Engineer: The target is a cyclase/dehydrase, with this sequence: MDEVELSTVVYLPPAEVYEFLIDFPRYANYSKYLTEVRQHGDGSPGTEYDLQLEWWKLSYTARSEVTEVNPPQRIDWRLVKDIHARGHWRVEEVPEEAPDGEGTASRVYLHVGFDPDSASSSALDLPTFVSLGWVIEKVKPKIEEEAERIVERIVADLEGEPREVDLEVHRTPDSV

The starting minibinder is: DDDDDDDDDRRRRVVALILRLSYIIVYRAIRRGNKKAVIVALVLYQPLQALAALVEYDRRRRQ

A model of the two together, with the target as the first chain:
């Protein structure tokens, strides 16, 4: 089992955060790799989503299910094929962390737990004409260039502006 | 008001760190060359992008 957990503070009421996060179709607006989210259900527990992921030559459809909700504090979900993974959003009201004049603050937790070895229960849905090795060879130089540039930019920002950031990284994955 | 500028800078830094984490996860999966690692990375990328978007939405609301 591997996991990711992090949290941050936003100056929004918990209900507004919850409504932002439960709207999984909206996620396609935030990621250039997520081209479509197809919803099967009304958003209540049991609702499933097809997540159409496209990155260069790779195409993959993930499927998730909302397993439980406790508005405005919690959304539980899981992947229903290929990989055993579960996760949740948790929203905690933290008015003591609000700046003067706002009066409202929420801490948002993202947690994902997954078993990278669970593939025996699922089949990968990748095109047979596109090898992963070929895709990696073609994109690796571009990814390495962008990673180096991003790291240089972040280091320059941190060295020039020693400012407090409110992002807590509680767990990072070992398997990826 | 210097407090508003500092808060905006702090939120931009949070967004940048979330996006960096997302990119590193994808980068590591590509380096491993394992189909499952790539799928896990792409799936983890999505909620991280949503979290970054939430922080950006909160930031834009204050402008």
């Amino acid at each position: 089992m591997d996991e990711v957990e992090l949290s941050t503070v936003v100056y929004l009421p918990p209900a507004e955060v919850y409504e932002f996060l439960i709207d999984f179709p909206r996620y396609a607006n935030y990621s250039k790799y997520l081209t479509e989210v197809r919803q099967h259900g009304d958003g209540s527990p049991g609702t499933e989503y097809d997540l159409q992921l496209e990155w260069w030559k790779l195409s993959y459809t993930a499927r998730s299910e909302v397993t439980e909700v406790n508005p405005p504090q919690r959304i539980d979900w899981r992947l229903v094929k290929d990989i055993h993974a579960r996760g949740h959003w948790r929203v905690e009201e933290v008015p003591e962390e609000a700046p003067d004049g706002e009066g409202t603050a929420s801490r948002v937790y993202l947690h994902v737990g997954f078993d990278p070895d669970s593939a025996s229960s699922s089949a990968l849905d990748l095109p047979t004409f596109v090898s992963l090795g070929w895709v990696i060879e073609k994109v690796k130089p571009k990814i390495e260039e962008e990673a180096e540039r991003i790291v240089e930019r972040i280091v320059a920002d941190l060295e020039g502006e020693p400012r407090e950031v409110d992002l807590e990284v509680h767990r990072t994955p070992d398997s990826v | 008001d210097d407090d508003d500028d500092d808060d905006d800078d702090r939120r931009r830094r949070v967004v940048a760190l979330i996006l960096r984490l997302s990119y590193i996860i994808v980068y590591r999966a590509i380096r491993r060359g394992n189909k499952k690692a790539v799928i896990v990375a792409l799936v983890l990328y999505q909620p991280l992008q949503a979290l970054a978007a939430l922080v950006e939405y909160d930031r834009r609301r204050r402008q």

Analyst: Every structure and every change in binding discussed here is a prediction, with no measurement behind it.

Engineer: The first step is L51G. In the binder's second helix, L51 rests against the target's L6, T8, W89 and V108. Can it give up its side chain?

Analyst: The mutation is predicted to diminish binding sharply, and the binder can no longer be placed reliably. Glycine probably leaves a cavity against those strand residues and makes the helix less stable.

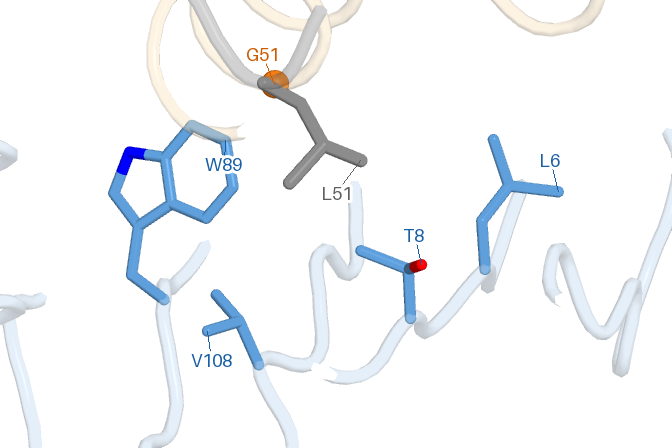
L51G beside the target's L6, T8, W89 and V108, with the old side chain gray, the new one orange and target residues blue. Each close-up shows one of several predicted models, with close polar atoms joined by dashes; the discussion ignores those that don't recur across predictions.

Engineer: What about L54K, one turn along, where the leucine meets the target's V10, F20 and V108?

Analyst: That is expected to hurt badly, and no dependable binding mode emerges. The likely cost is burying a charge among hydrophobic side chains.

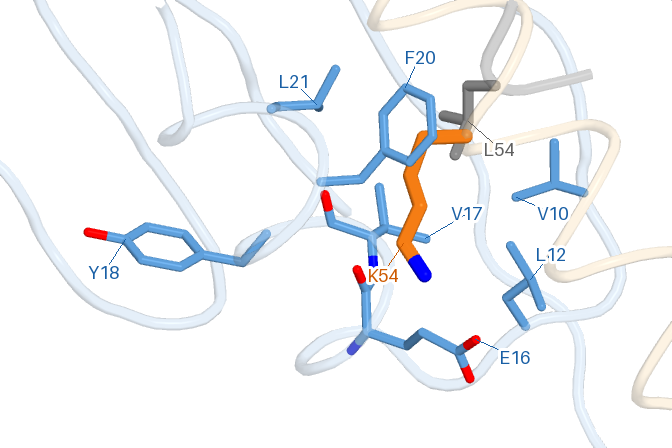
L54K, laid onto the earlier design's pose, near the target's V10, F20 and L21.

Engineer: Next, L54F comes with L17V and Y45R. L17, in the first helix, touches the target's V165, and Y45, in the second, touches its Y33.

Analyst: The trio comes out far behind in the prediction, with the binder's placement uncertain. Phenylalanine may crowd the leucine's site, but the smaller valine or the lost aromatic ring at 45 could also be responsible.

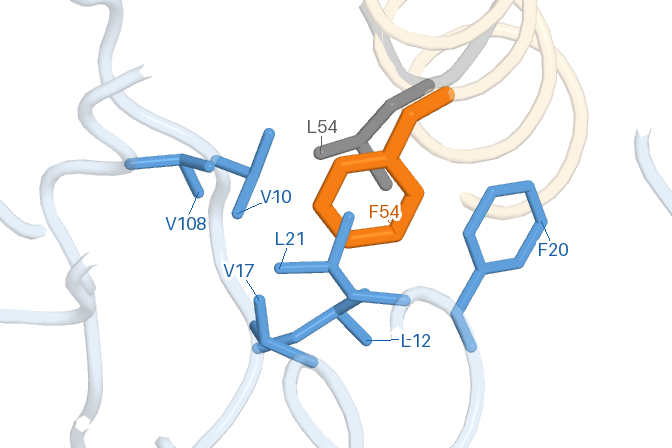
L54F among the target's V10, F20 and V108.

Engineer: And L54F with K36N and R61A? K36 touches the target's A119, while R61 touches its L12 and hydrogen-bonds to its Y11 backbone.

Analyst: This is also predicted to be strongly deleterious, without a trustworthy complex. Sharing L54F with the previous step casts suspicion on the bulky ring, though neither step isolates it. The starting design remains the baseline.

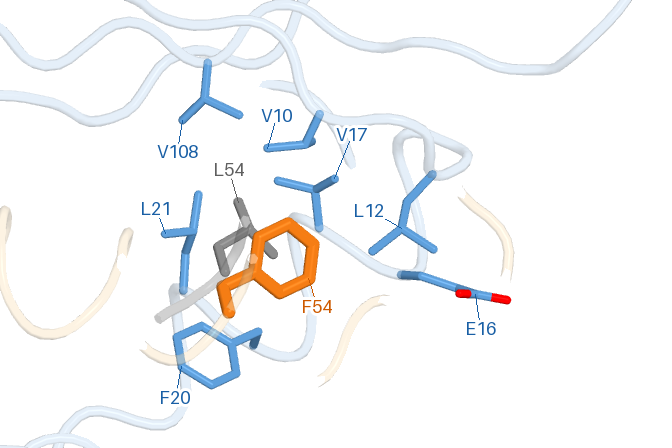
L54F near the target's V10, L12, F20 and V108.

Engineer: What does V40I do? That second-helix valine lies against the target's I83, F114 and V176.

Analyst: It is predicted to boost binding and becomes the baseline. Isoleucine keeps those partners and reaches the target's P116, while the binder's I24 picks up the target's I150. The extra carbon probably fills spare room in a hydrophobic patch.

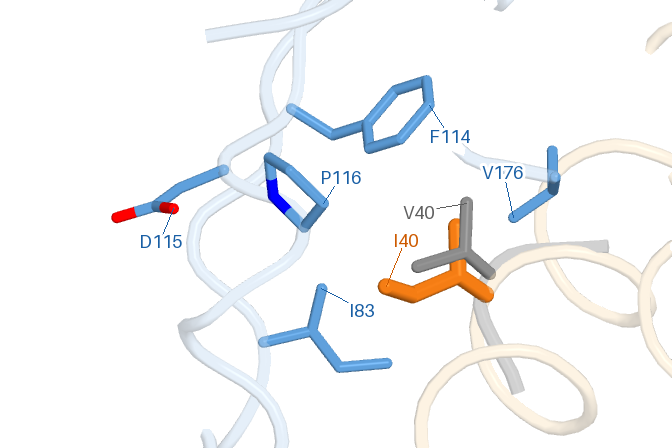
V40I with the target's I83, F114, P116 and V176.

Engineer: Then D58N, late in the second helix. The aspartate touches the target's V10, Y11 and L12 and hydrogen-bonds to the Y11 backbone.

Analyst: It is expected to hurt, so D58 stays. Asparagine preserves all those interactions, and although some contacts shift elsewhere, nothing local explains the result.

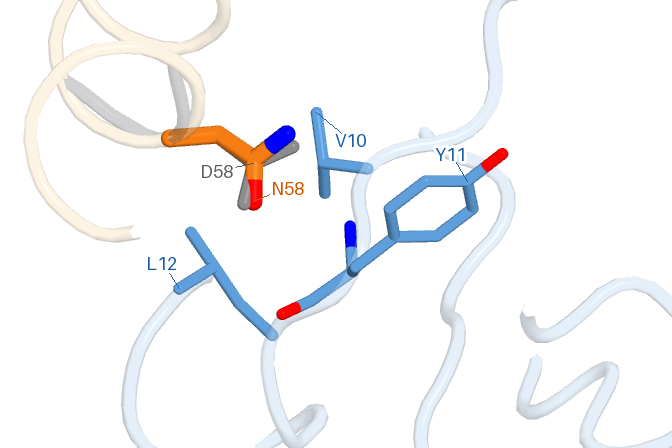
D58N beside the target's V10, Y11 and L12.

Engineer: Now K35P, K36R and L44I, all in the second helix. K35 touches the target's L126 and L132. K36 touches its A119 and S120, bonding to the A119 backbone, and L44 meets its V4, V112 and F114.

Analyst: Together they are predicted to be beneficial, and all three enter the baseline. P35 sits against the target's L132 and I136. R36 adds a hydrogen bond to the target's S121 backbone and reaches its L124 and F129, while I44 loses the target's V112. Proline often suits the start of a helix, and arginine offers more hydrogen-bond donors than lysine, but the credit can't be divided.

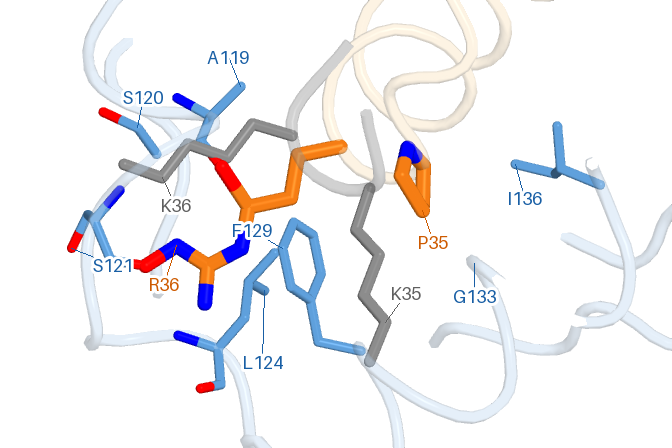
K36R and K35P near the target's A119, S121, F129 and I136.

Engineer: How about A29F with P35F? A29, in the first helix, only grazes the target's V176, and P35 has those contacts with its L132 and I136.

Analyst: The pair is predicted to diminish binding greatly. F29 reaches the target's F114 and V176, and F35 switches to its L58 and L126. The rings find hydrophobic partners, but their bulk may disturb how the helices sit. The baseline holds.

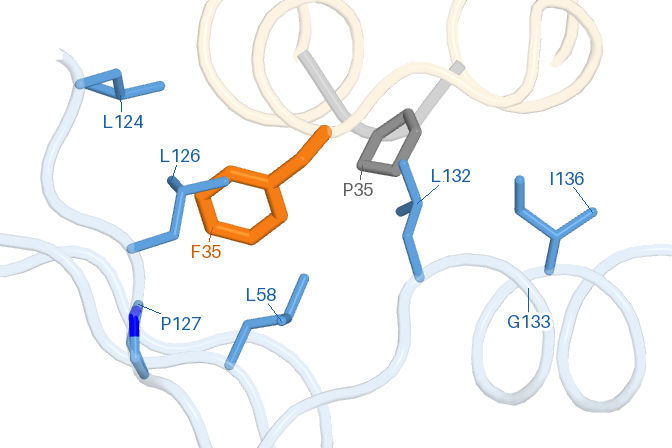
P35F among the target's L58, L126, L132 and I136.

Engineer: The next step combines L17A, R36S and V55I. L17 currently touches the target's L158 and L167, R36 has its network around the target's A119, and V55 skims its T8 and V10.

Analyst: The combination comes out behind in the prediction and is dropped. I55 settles against the target's T8, but A17 only brushes its V165 and L167, and S36 keeps just its A119. Shortening two side chains plausibly costs more than the isoleucine adds.

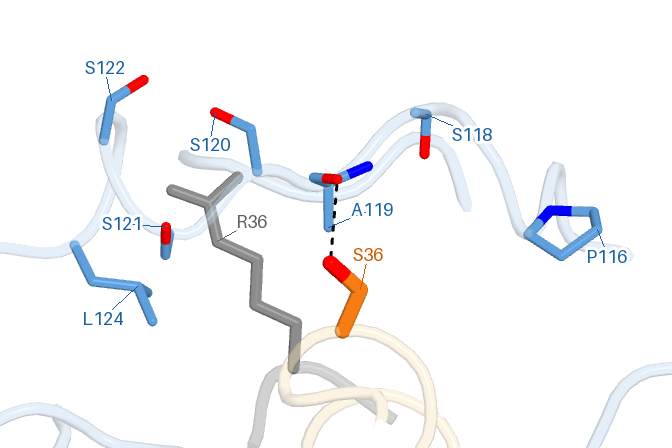
R36S beside the target's A119, S120, S121 and L124.

Engineer: What of P47A and R61E? P47 lies against the target's W89 and L110, and R61 touches its L12 and forms a salt bridge with its E16.

Analyst: They are predicted to be neutral, so neither is kept. Alanine retains both of the proline's partners, while E61 has no lasting hold on the target. This suggests that another small residue can serve at 47 and that the salt bridge is dispensable.

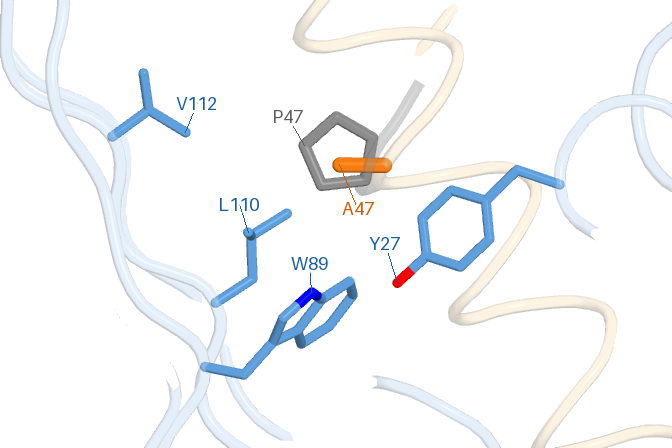
P47A with the target's Y27, W89, L110 and V112.

Engineer: Consider I39K, I40N and R61Q. I39 touches the target's Y60 and I83, I40 its I83, F114 and A119, and R61 its L12 and E16.

Analyst: That set is expected to hurt and isn't adopted. K39 gains a salt bridge to the target's D82 and a hydrogen bond to its S120 backbone, N40 bonds to its P116 backbone, and Q61 hardly reaches its L12. Both 39 and 40 lose the target's I83, so the new polar bonds probably don't repay the lost hydrophobic packing.

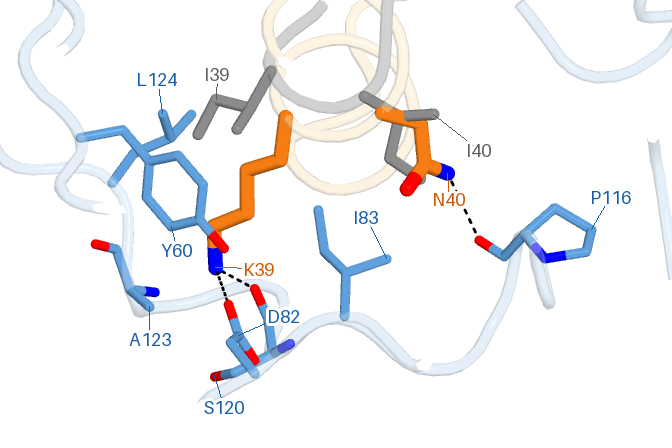
I39K and I40N near the target's Y60, D82, I83 and P116.

Engineer: And A50Q alone? This second-helix alanine sits against the target's Y27 and Y30.

Analyst: A large loss of binding is predicted, so A50 stays. Glutamine leaves both tyrosines for the target's L21 and W89, bonding to the L21 backbone. Contacts shift along the first helix too, so fitting the longer side chain may unsettle this particular baseline.

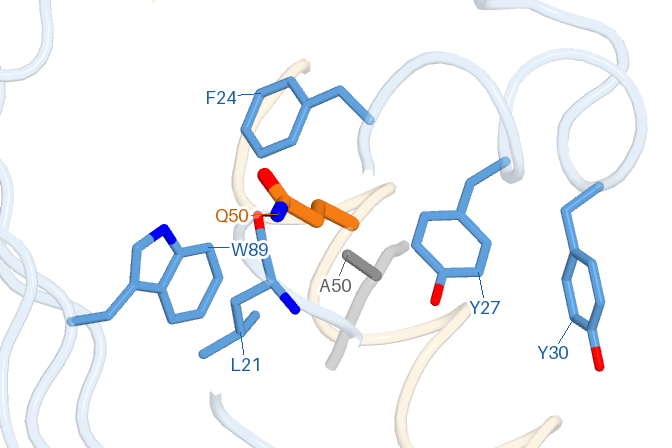
A50Q among the target's L21, Y27, Y30 and W89.

Engineer: What happens with V38N, I40P and D58K? V38 touches the target's W55 and I136, I40 its I83, F114 and A119, and D58 its V10 through L12.

Analyst: They come out far behind in the prediction, and the binder has no convincing position. Any of them could contribute: asparagine puts a polar group on a hydrophobic surface, proline may disrupt the helix, and lysine reverses a charge beside the target's backbone.

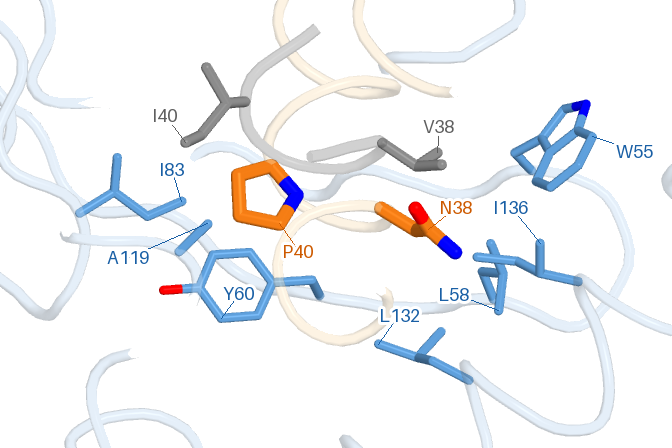
I40P and V38N, laid onto the earlier design's pose, near the target's W55, I83 and I136.

Engineer: Over in the first helix, how do D9R and V14T fare? D9 has no consistent target partner, and V14 touches the target's V165 and L167.

Analyst: The pair is expected to help and joins the baseline. T14 hydrogen-bonds to the target's D166 backbone, and the binder's R13 gains a salt bridge with the target's E164. Threonine resembles valine in shape but offers a hydroxyl to this loop. R9 has no consistent partner either, yet its positive charge could suit the acidic target, so neither mutation earns sole credit.

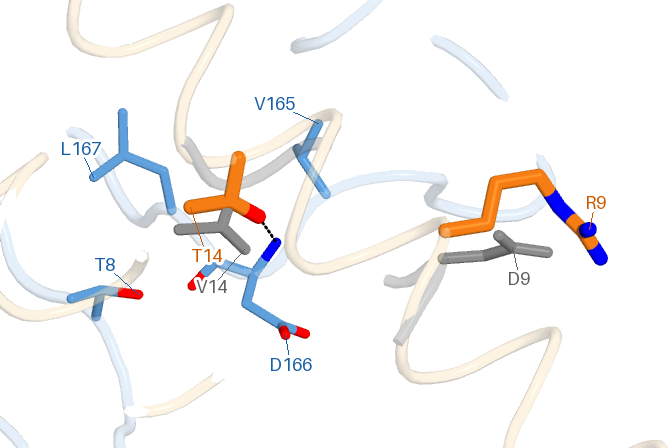
V14T and D9R, with the target's V165, D166 and L167.

Engineer: What does A50Q do on this baseline, where the alanine still meets the target's Y27 and Y30?

Analyst: Here it is predicted to be neutral and isn't kept. The glutamine now lies against the target's F24 and W89. Apparently the site can accommodate a longer side chain, depending on the rest of the design, though the contacts don't establish why the two outcomes differ.

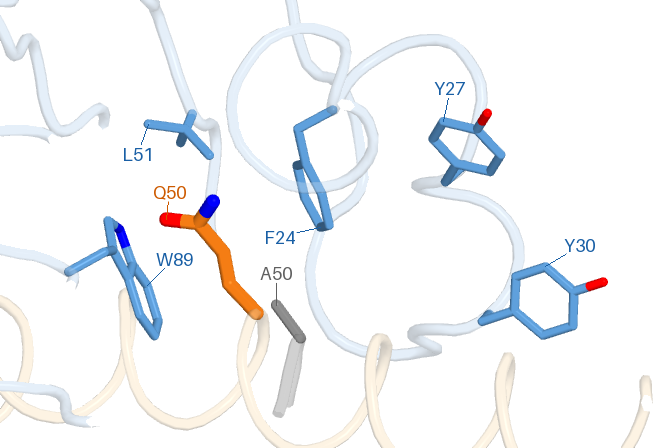
A50Q among the target's F24, Y27, Y30 and W89.

Engineer: Then R11L, L17Q and D58N. R11 touches the target's Y11, and L17 now spans its I154, D157, L158, V165 and L167. D58 still holds its V10 through L12.

Analyst: Little change in binding is predicted, and the baseline stands. L11 and N58 preserve the old contacts. Q17 keeps the target's L158 and L167 and bonds to the L167 backbone, which may offset the packing it gives up.

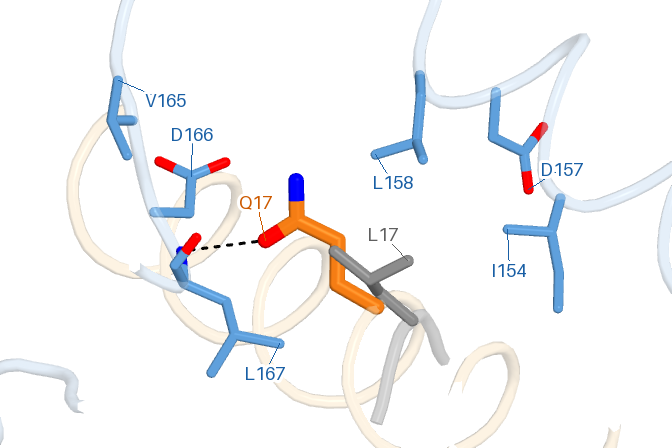
L17Q near the target's I154, L158, V165 and L167.

Engineer: What about L17F by itself, replacing the leucine in that same cluster?

Analyst: It is predicted to be deleterious, so leucine stays. Phenylalanine retains only the target's V165 and L167, and the binder's L21 loses the target's I154. The rigid ring probably fits this space less well, and it has no hydrogen bond to offer in exchange.

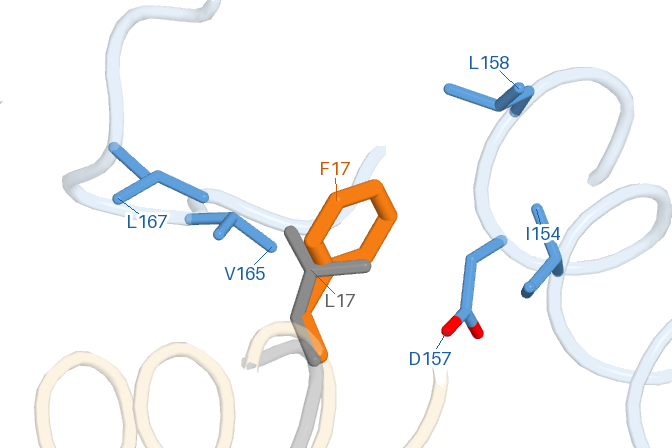
L17F with the target's I154, L158, V165 and L167.

Engineer: And D58N alone on the present baseline, with the aspartate against the target's V10, Y11 and L12?

Analyst: It comes out level in the prediction and isn't carried forward. Asparagine keeps the target's V10 and L12 and the hydrogen bond to its Y11 backbone. Given the earlier predicted loss, the negative charge seems nonessential here, but removing it shows no advantage.

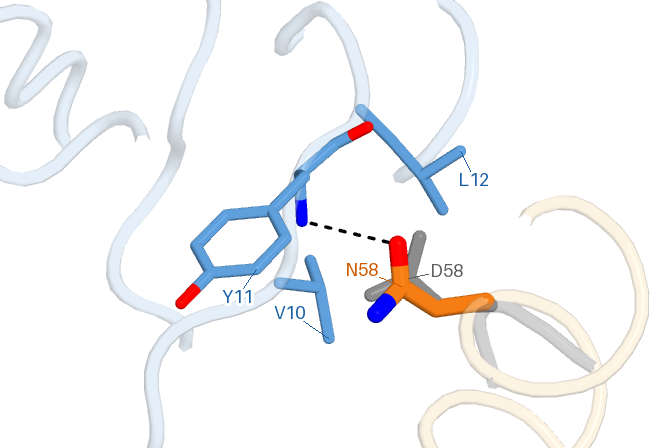
D58N against the target's V10, Y11 and L12.

Engineer: How about Q49S, A50M and R61K? Q49 touches the target's Y30 and S31, A50 its Y27 and Y30, and R61 its L12.

Analyst: These are predicted to be neutral together, leaving the baseline unchanged. S49 bonds to the target's Y30 backbone, M50 extends to its F20, R26 and W89, and K61 forms a salt bridge with its E16. The binder's R62 loses its salt bridge to the target's E102, so gains and losses may cancel.

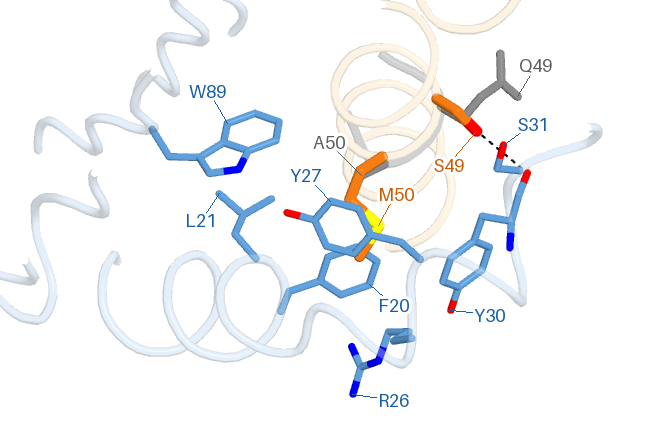
A50M and Q49S near the target's F20, Y27, Y30, S31 and W89.

Engineer: Which design is best overall?

Analyst: The one carrying D9R, V14T, K35P, K36R, V40I and L44I. It comes out far ahead of the start in the prediction, with a confidently modelled interface. Its sequence is: DDDDDDDDRRRRRTVALILRLSYIIVYRAIRRGNPRAVIIALVIYQPLQALAALVEYDRRRRQ

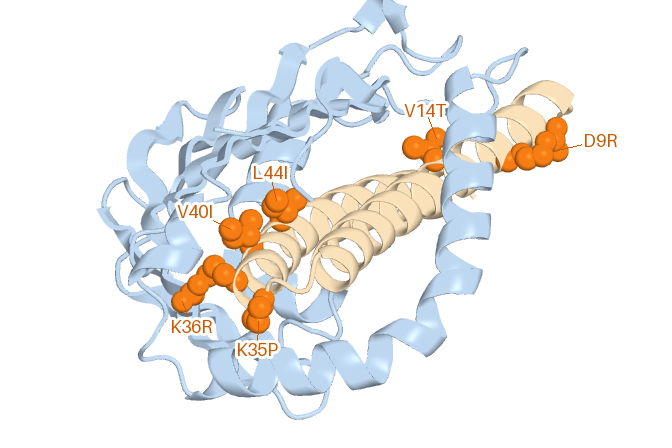
The whole final complex, with the target pale blue, the binder pale orange and side chains that differ from the start as orange spheres.

Engineer: So what does this target want from a binder?

Analyst: The predictions favor well-fitted aliphatic side chains along the second helix. Leucines at 51 and 54 cover the target's W89, V108, V10 and F20. Isoleucines at 39 and 40 meet its I83, and isoleucine at 40 is the one improvement traced to a single mutation. In the first helix, leucine suits position 17, against the target's I154, L158 and L167.

Polar groups are favored where they reach the target's backbone, as with T14, R36 and D58. T14 and R36 arrive in combinations, as do R9, P35 and I44, so their individual worth is uncertain. Position 61 looks permissive, 47 accepts proline or alanine, and alanine is the safe choice at 50, where longer residues bring no predicted gain.

The predictions argue against glycine at 51, lysine at 54 and phenylalanine at 17. On the weaker evidence of combined mutations, they also discourage large rings at 29, 35 and 54, and trading the hydrophobic residues at 38 through 40 for polar ones, even when new hydrogen bonds form.